The target was a nucleotide pyrophosphohydrolase from Reticulibacter mediterranei, possibly just one domain of it. Its site spanned helices and loops, with hydrophobic side chains alongside many acidic ones. The binder was a nanobody, numbered here sequentially along its chain rather than by an antibody convention. Every structure and binding outcome that follows was predicted by computer, not measured.

Target sequence: MEVSEMILMTRRVTRLFDKLVDEWQPSVMVTELVGEVGTLADSIMIREGHRPPRKSNDTIDLEDDVVDVLFMLIRIADHYDIDLEQAYKNMILETHEKLERRLHDRTVSKNGTSWQSS

Starting nanobody: QVQLQESGGGLEQAGDSLRLSCAASGLTDSGRYMGWFRQAPGKEREFVAYISRDGGSTYYTNSVKGRFTISRDNAKNTVYLQMNSLKPEDTAVYYCARAKNFWRGILPEDVHYWGQGTQVTVSS

Structure prediction before any mutation:
């Protein structure tokens, strides 16, 4: 599934949702995002042994927790007309190039310009 | 184990008010929302209202907006539905519900816990 398809599927769900309840304002979107991040954090802390397991049969479902956060981010991006795929591509490609250049500069600096010394 | 117990249903006249209560116990799950669904005879169970654990977020189905108010008392682990300006169309069994989040939990299939239901009947 491509990112563009994921966004289109989210819009279809959101349109149905908006027929049942009020269209969300940005303040609702960010509040719900924080809630989902809190749930994900708790699940990770339990899985990594930093918190005791929840009582009863509560099964940690990290898949649900992660996709719920992603859903909220897609909603926010769509509300502000952010091209999420392009913004992510730009960020990751720029970061990759900067890291390669930093590692190259470290290698060149260590070796110096010593064509006569070989 | 999570248990939900509704109360407050009854017979009312159109235009009257009624308050439903849902007492919750065994809240050991990750649910962030509690609220109400209703089921009229011959119809599917439908979302009515949700309130977040901290009480800061509330959501209503469009047909009850402005007439129904959801609230909670965390000291008593109880959620209330104040139903004003009742209409015959509000006649249904009202179910307390608990869900992880509101957008999944608007669908009955994604509700984690249900109460037993309380009947509300509104005559004209």
């Amino acid at each position: 599934m491509e990112v563009s398809e994921m966004i289109l599927m989210t819009r279809r769900v959101t349109r149905l949702f908006d027929k049942l309840v009020d269209e969300w304002q940005p303040s609702v979107m960010v509040t719900e995002l924080v809630g989902e991040v809190g749930t994900l954090a708790d699940s990770i802390m339990i899985r990594e042994g930093h918190r005791p397991p929840r009582k009863s049969n509560d099964t940690i479902d990290l898949e649900d927790d992660v996709v719920d956060v992603l859903f909220m981010l897609i909603r926010i991006a769509d509300h502000y007309d952010i091209d999420l795929e392009q913004a992510y591509k730009n960020m990751i490609l720029e970061t990759h190039e900067k890291l390669e250049r930093r590692l190259h500069d470290r290698t060149v600096s260590k070796n110096g310009t010593s064509w006569q010394s070989s | 184990q999570v248990q939900l117990q509704e109360s407050g249903g009854g017979l009312e006249q159109a235009g009257d008010s009624l308050r439903l209560s849902c007492a919750a116990s065994g809240l050991t799950d990750s649910g962030r929302y509690m609220g109400w669904f209703r089921q009229a005879p011959g119809k599917e169970r439908e979302f009515v209202a949700y309130i977040s654990r901290d009480g800061g977020s509330t959501y209503y189905t469009n047909s009850v907006k402005g007439r129904f108010t959801i609230s909670r008392d965390n000291a008593k682990n109880t959620v209330y539905l104040q139903m004003n300006s009742l209409k015959p169309e509000d006649t249904a069994v009202y179910y307390c519900a608990r869900a992880k989040n509101f957008w999944r939990g608007i669908l009955p299939e994604d509700v984690h816990y249900w109460g037993q239901g309380t009947q509300v009947t509104v005559s004209s």

Each candidate was built on, and compared with, the best design so far, called the template. Mutated residues always belong to the nanobody, and the partners they touch to the target.

The first candidate changed aspartate 29 to serine, serine 30 to arginine and isoleucine 106 to methionine. In CDR1, Asp29 had grazed Arg54 and Asp58, and Ser30 had rested against Arg54; in CDR3, Ile106 had packed against Phe17 and Leu20. It came out ahead in the prediction and became the template. Ser29 still grazed Arg54, Met106 met Phe17 and Val21, and Arg30 gained a hydrogen bond to Ser43 and a salt bridge to Asp65. Extra positive charge plausibly suited this acidic surface, though the three mutations shared the credit.

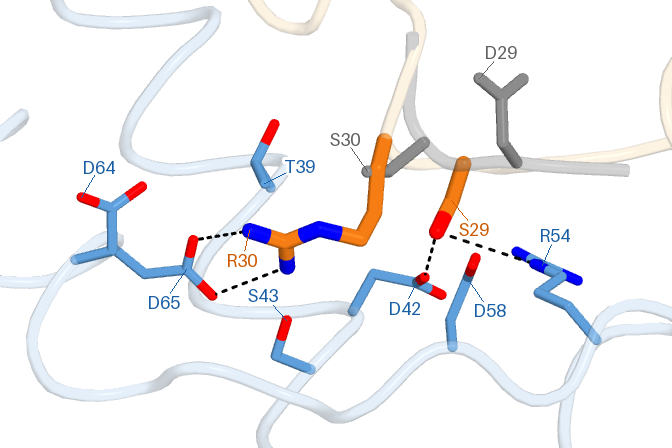
Serine 30 to arginine and aspartate 29 to serine near the target's Ser43, Arg54 and Asp65, with old side chains gray, new ones orange and target residues blue. Only one of the repeated predictions is pictured each time, with dashes for its possible hydrogen bonds; the description keeps to bonds found in a majority of the models.

Next came arginine 30 to tyrosine, arginine 32 to isoleucine and tyrosine 33 to aspartate. Arg30 had held Ser43 and Asp65, Arg32 had salt-bridged the target's Glu32 and Glu36, and Tyr33 had hydrogen-bonded to that same Glu32. This candidate ranked far lower. The pose shifted, Tyr30 only brushed the target, Ile32 found no steady partner, and Asp33 sat near Glu32, probably replacing attraction with repulsion.

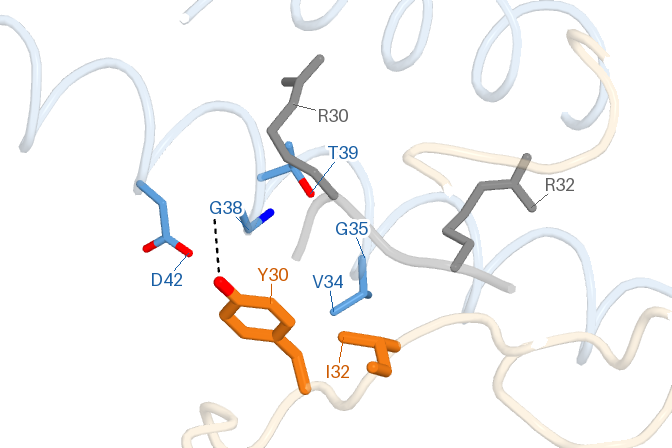
Arginine 30 to tyrosine and arginine 32 to isoleucine near the target's Val34, Thr39 and Asp42, with the old binder laid onto the new pose.

The third candidate combined serine 29 to glycine, arginine 32 to glutamate and phenylalanine 102 to histidine. Ser29 had skimmed Arg54, Arg32 had paired with the two glutamates, and Phe102 in CDR3 had leaned on Trp24 and Glu32. It scored below the template. Gly29 still skimmed Arg54, and His102 kept its packing and added a hydrogen bond to the target's Glu32. The new glutamate merely grazed Thr39, making the lost salt bridges the likeliest cost.

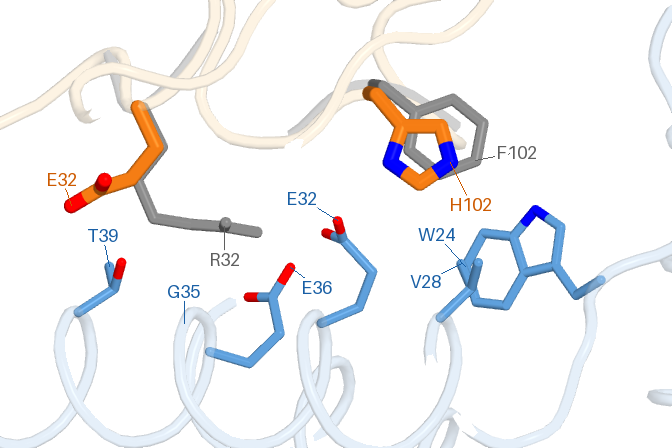
Phenylalanine 102 to histidine and arginine 32 to glutamate near the target's Trp24, Glu32, Glu36 and Thr39.

Another changed threonine 28 to valine, tyrosine 59 to isoleucine and asparagine 101 to threonine. Thr28 had lightly touched Arg54 and Asp58, Tyr59 in CDR2 had packed on Val28 and hydrogen-bonded to Glu32, and Asn101 had hydrogen-bonded to Glu36 and Asp68. It fell far behind in the prediction. No reliable pose emerged, so lost hydrogen bonds were only a possible explanation.

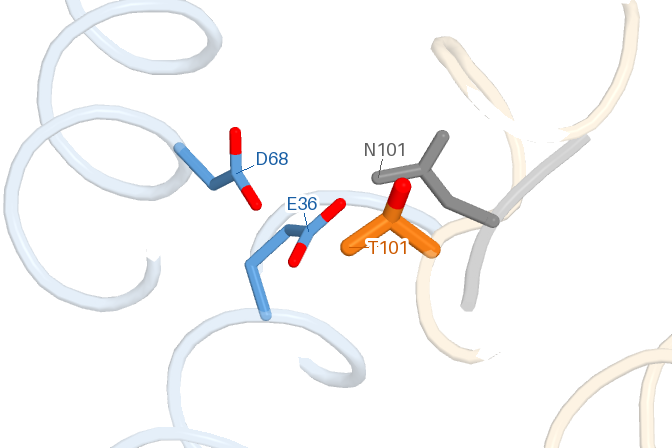
Asparagine 101 to threonine beside the target's Glu36 and Asp68.

Serine 29 to aspartate and arginine 30 to serine then restored two starting residues, alongside leucine 107 to threonine. Ser29 had grazed Arg54, Arg30 had held Ser43 and Asp65, and Leu107 had no regular partner. The candidate ranked lower. Asp29 and Thr107 made no steady contact, and Ser30 only brushed Thr39 and Arg54, presumably too short and uncharged to engage Asp65.

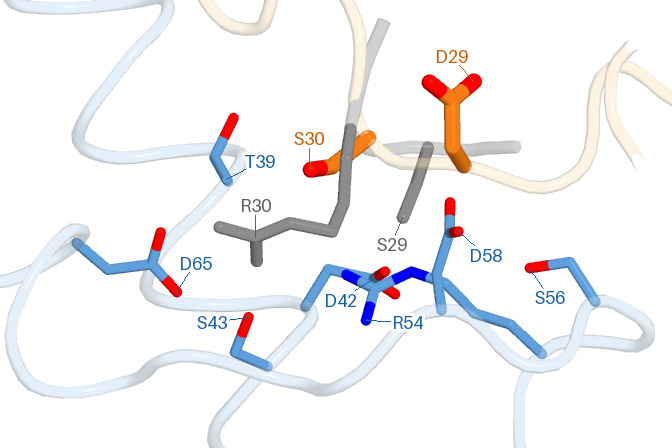
Arginine 30 to serine and serine 29 to aspartate near the target's Ser43, Arg54 and Asp65.

The sixth candidate changed only glycine 31 to aspartate, at a CDR1 position with no steady target contact. It scored above the template and replaced it. Asp31 had no steady partner either. Nearby, Arg30 gained packing on Thr39, while Tyr59 lost its hydrogen bond to Glu32. The contacts did not explain the gain, though replacing a flexible glycine may have steadied the loop.

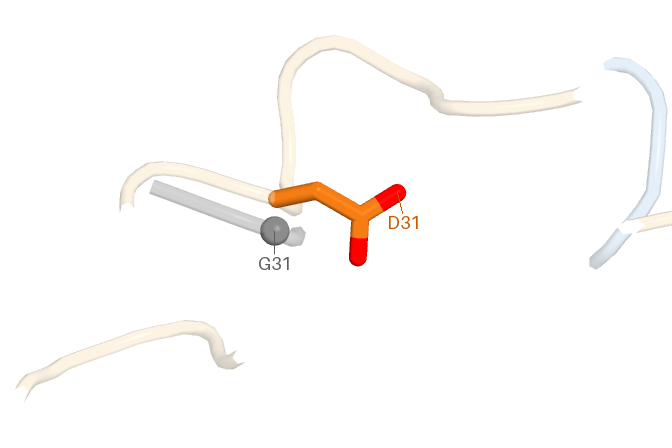
Glycine 31 to aspartate, with no target residue close enough to be drawn.

Leucine 27 to proline, tryptophan 103 to phenylalanine and methionine 106 to isoleucine followed. Leu27 in CDR1 had no consistent contact, Trp103 in CDR3 had nestled against Phe17, Trp24, Asp68 and Phe71, and Met106 had touched Phe17 and Val21. This combination ranked far lower. Without a dependable pose, no single mutation could be blamed.

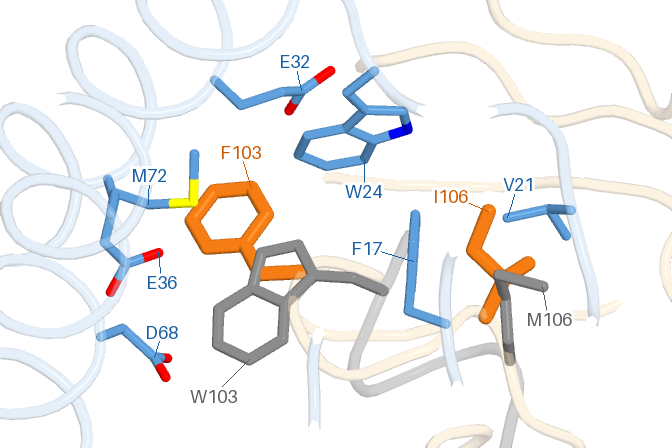
Tryptophan 103 to phenylalanine and methionine 106 to isoleucine near the target's Phe17, Val21, Trp24 and Asp68.

Then came arginine 30 to lysine alone. The arginine had packed against Thr39 and the like-charged Arg54, besides bonding to Ser43 and Asp65. The candidate came out about level, and the template stayed. Lys30 kept the packing and the Asp65 salt bridge but lost the Ser43 hydrogen bond, suggesting that reach and positive charge mattered more than that bond.

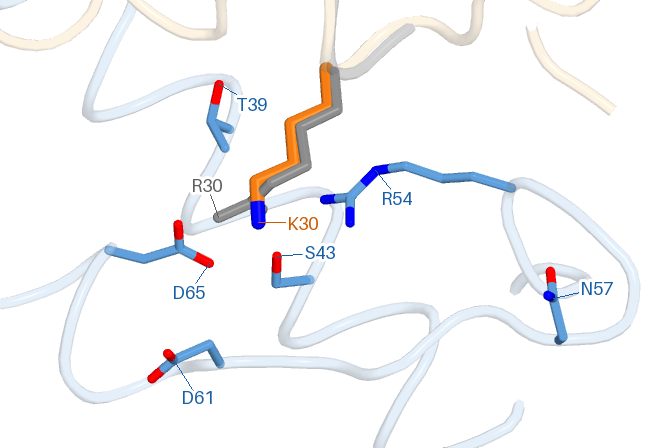
Arginine 30 to lysine near the target's Thr39, Ser43, Arg54 and Asp65.

The ninth candidate carried just leucine 27 to proline, where the leucine had lacked a steady partner. It came out behind in the prediction. Pro27 grazed Arg54, while Phe102 traded Val28 and Glu32 for Val21. Proline's rigid backbone may have nudged the fit unfavorably in this setting, but the contacts gave no clear cause.

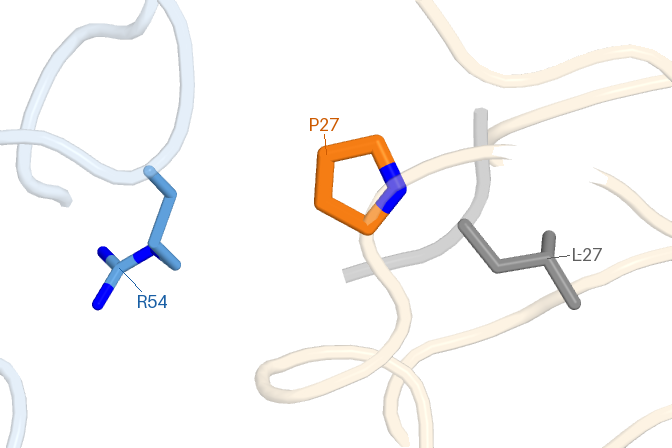
Leucine 27 to proline beside the target's Arg54.

Methionine 34 to threonine in CDR1 and arginine 53 to glutamate in CDR2 were then joined with tryptophan 103 to phenylalanine. Of these, only Trp103 had steady partners: Phe17, Trp24, Asp68 and Phe71. The result scored below the template. Thr34 stayed out of contact and Glu53 formed a salt bridge to Arg54, but the pose shifted. Phe103 kept Trp24 and Asp68 yet missed Phe17 and Phe71, perhaps losing more than the new bridge supplied.

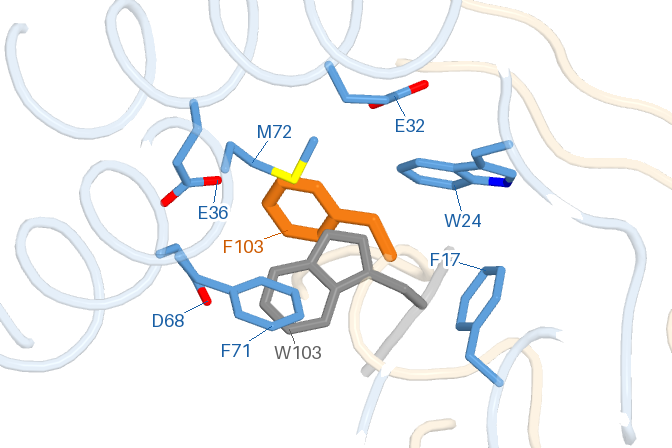
Tryptophan 103 to phenylalanine among the target's Phe17, Trp24, Asp68 and Phe71.

The next candidate brought together leucine 27 to proline, phenylalanine 102 to valine and tryptophan 103 to phenylalanine. Leu27 had no steady contact, Phe102 had lain against Trp24, Val28 and Glu32, and Trp103 against Phe17, Trp24, Asp68 and Phe71. It ranked higher and became the template. Pro27 packed against Lys55 and Ser56, Val102 kept Trp24, and Phe103 reached Phe17, Glu36, Asp68, Phe71 and Met72. Tyr59 also regained its hydrogen bond to Glu32. Since Pro27 and Phe103 had both appeared in losing candidates, the smaller Val102 may have let them settle differently, although it was never tested alone.

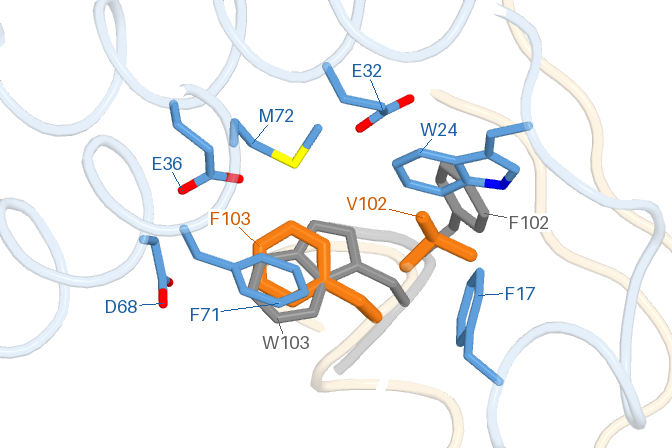
Tryptophan 103 to phenylalanine and phenylalanine 102 to valine near the target's Phe17, Trp24, Phe71 and Met72.

Methionine 34 to threonine, methionine 106 to isoleucine and aspartate 110 to glycine came next. Met106 had packed against Phe17 and Val21; Met34 and CDR3's Asp110 had no regular partners. This candidate came out ahead in the prediction and took over as template. Ile106 met Phe17 and Leu20, while Phe103 gained Val13 and left Glu36 and Asp68. Thr34 and Gly110 made no steady contact. More hydrophobic surroundings for Phe103 may have helped, but Thr34 and Ile106 had also featured in losing candidates, so context probably mattered.

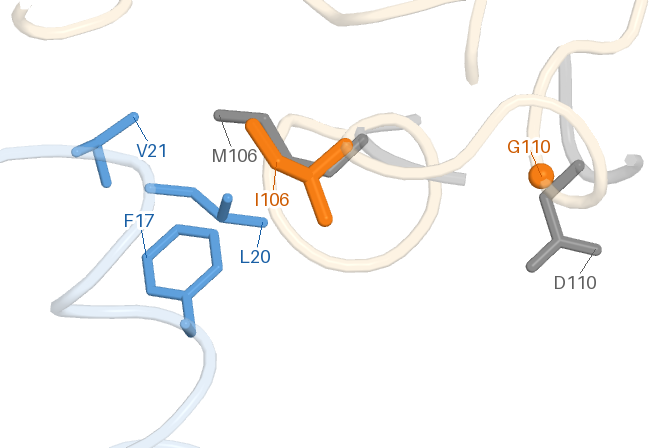
Methionine 106 to isoleucine and aspartate 110 to glycine, with the target's Phe17, Leu20 and Val21.

Another candidate changed lysine 100 to arginine, asparagine 101 to aspartate and isoleucine 106 to proline, all in CDR3. Lys100 had salt-bridged Glu36, Asp65 and Asp68, Asn101 had hydrogen-bonded to Glu36 and Asp68, and Ile106 had covered Phe17 and Leu20. It scored far below the template. Arg100 retained only the aspartates, Pro106 only Phe17, and the nanobody's Arg104 lost its bridge to Asp64. Asp101 faced Glu36 and Asp68, probably repelling the groups that asparagine had bonded.

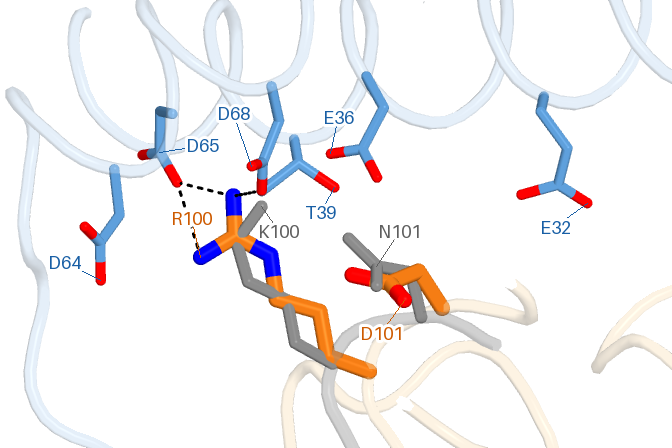
Lysine 100 to arginine and asparagine 101 to aspartate near the target's Glu36, Asp65 and Asp68.

Arginine 32 to glutamate was then combined with tyrosine 59 to threonine and asparagine 101 to valine. Arg32 had bridged the target's Glu32 and Glu36, Tyr59 had touched Trp24, Val28 and Glu32, and Asn101 had bonded to Glu36 and Asp68. The candidate ranked far lower. The new glutamate had no steady partner, Thr59 touched only Val21, and Val101 rested on Glu36 without hydrogen bonding. Losing so many bonds to the target's acids likely did the damage.

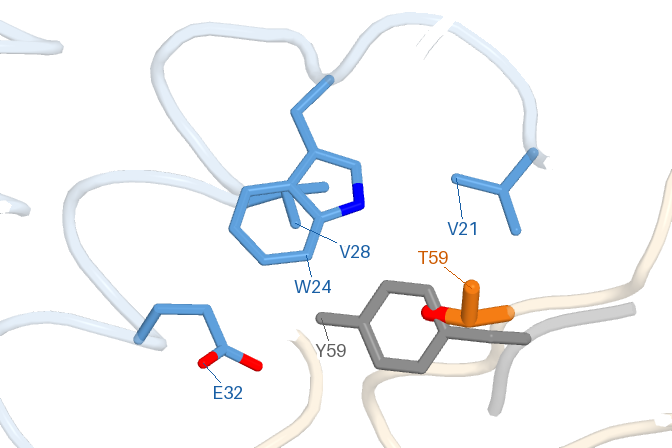
Tyrosine 59 to threonine near the target's Val21, Trp24, Val28 and Glu32.

The fifteenth candidate combined arginine 32 to glutamate, serine 57 to lysine and isoleucine 106 to proline. Arg32 had held its two glutamates, Ser57 in CDR2 had brushed Thr31 and Glu32, and Ile106 had packed against Phe17 and Leu20. It landed far behind in the prediction. Lys57 formed a salt bridge to the target's Glu32, but the new glutamate made no steady contact, Pro106 kept only Phe17, and Phe103 lost Val13 and Phe17. One new bridge apparently could not offset those losses.

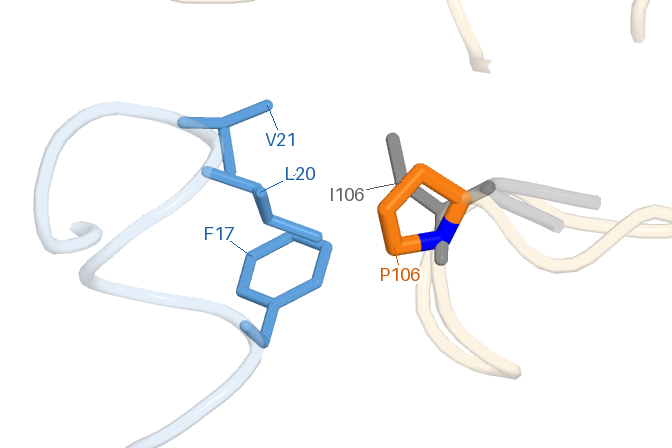
Isoleucine 106 to proline beside the target's Phe17, Leu20 and Val21.

The best design overall was the twelfth candidate, which ranked far above the start and had a confidently predicted interface. It carried Pro27, Ser29, Arg30, Asp31, Thr34, Val102, Phe103 and Gly110, with position 106 back at isoleucine.

Final nanobody: QVQLQESGGGLEQAGDSLRLSCAASGPTSRDRYTGWFRQAPGKEREFVAYISRDGGSTYYTNSVKGRFTISRDNAKNTVYLQMNSLKPEDTAVYYCARAKNVFRGILPEGVHYWGQGTQVTVSS

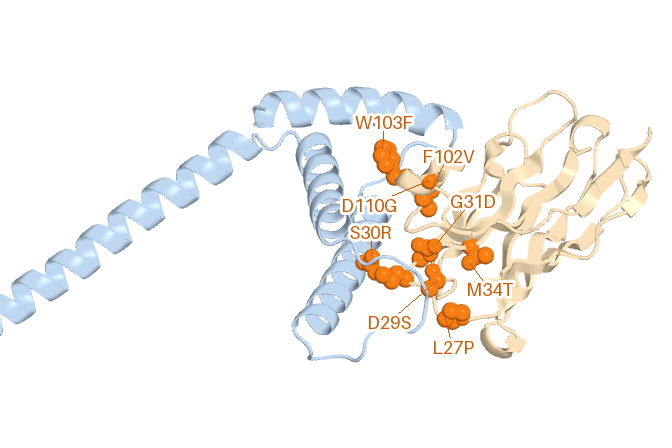
The final complex, with the target pale blue, the nanobody pale orange and side chains that differ from the start as orange spheres.

The predictions favored a binder that met the target's acids with positive charges and hydrogen-bond donors. That meant arginine or lysine at nanobody position 30 for Asp65, Arg32 for Glu32 and Glu36, Lys100 and Asn101 for the cluster around Glu36 and Asp68, and Arg104 for Asp64 and Asp68. Tyr33 and Tyr59 supplied further hydrogen bonds to Glu32. For the target's hydrophobic patch of Val13, Phe17, Leu20, Trp24 and Phe71, they favored Val102 paired with Phe103, plus isoleucine or methionine at 106, while Pro27 worked only in combination. They disfavored candidates with acids at 32, 33 or 101, proline at 106, or side chains at 30, 59 or 101 that gave up their bonds to the target's acids, although those mutations were only ever tested in groups.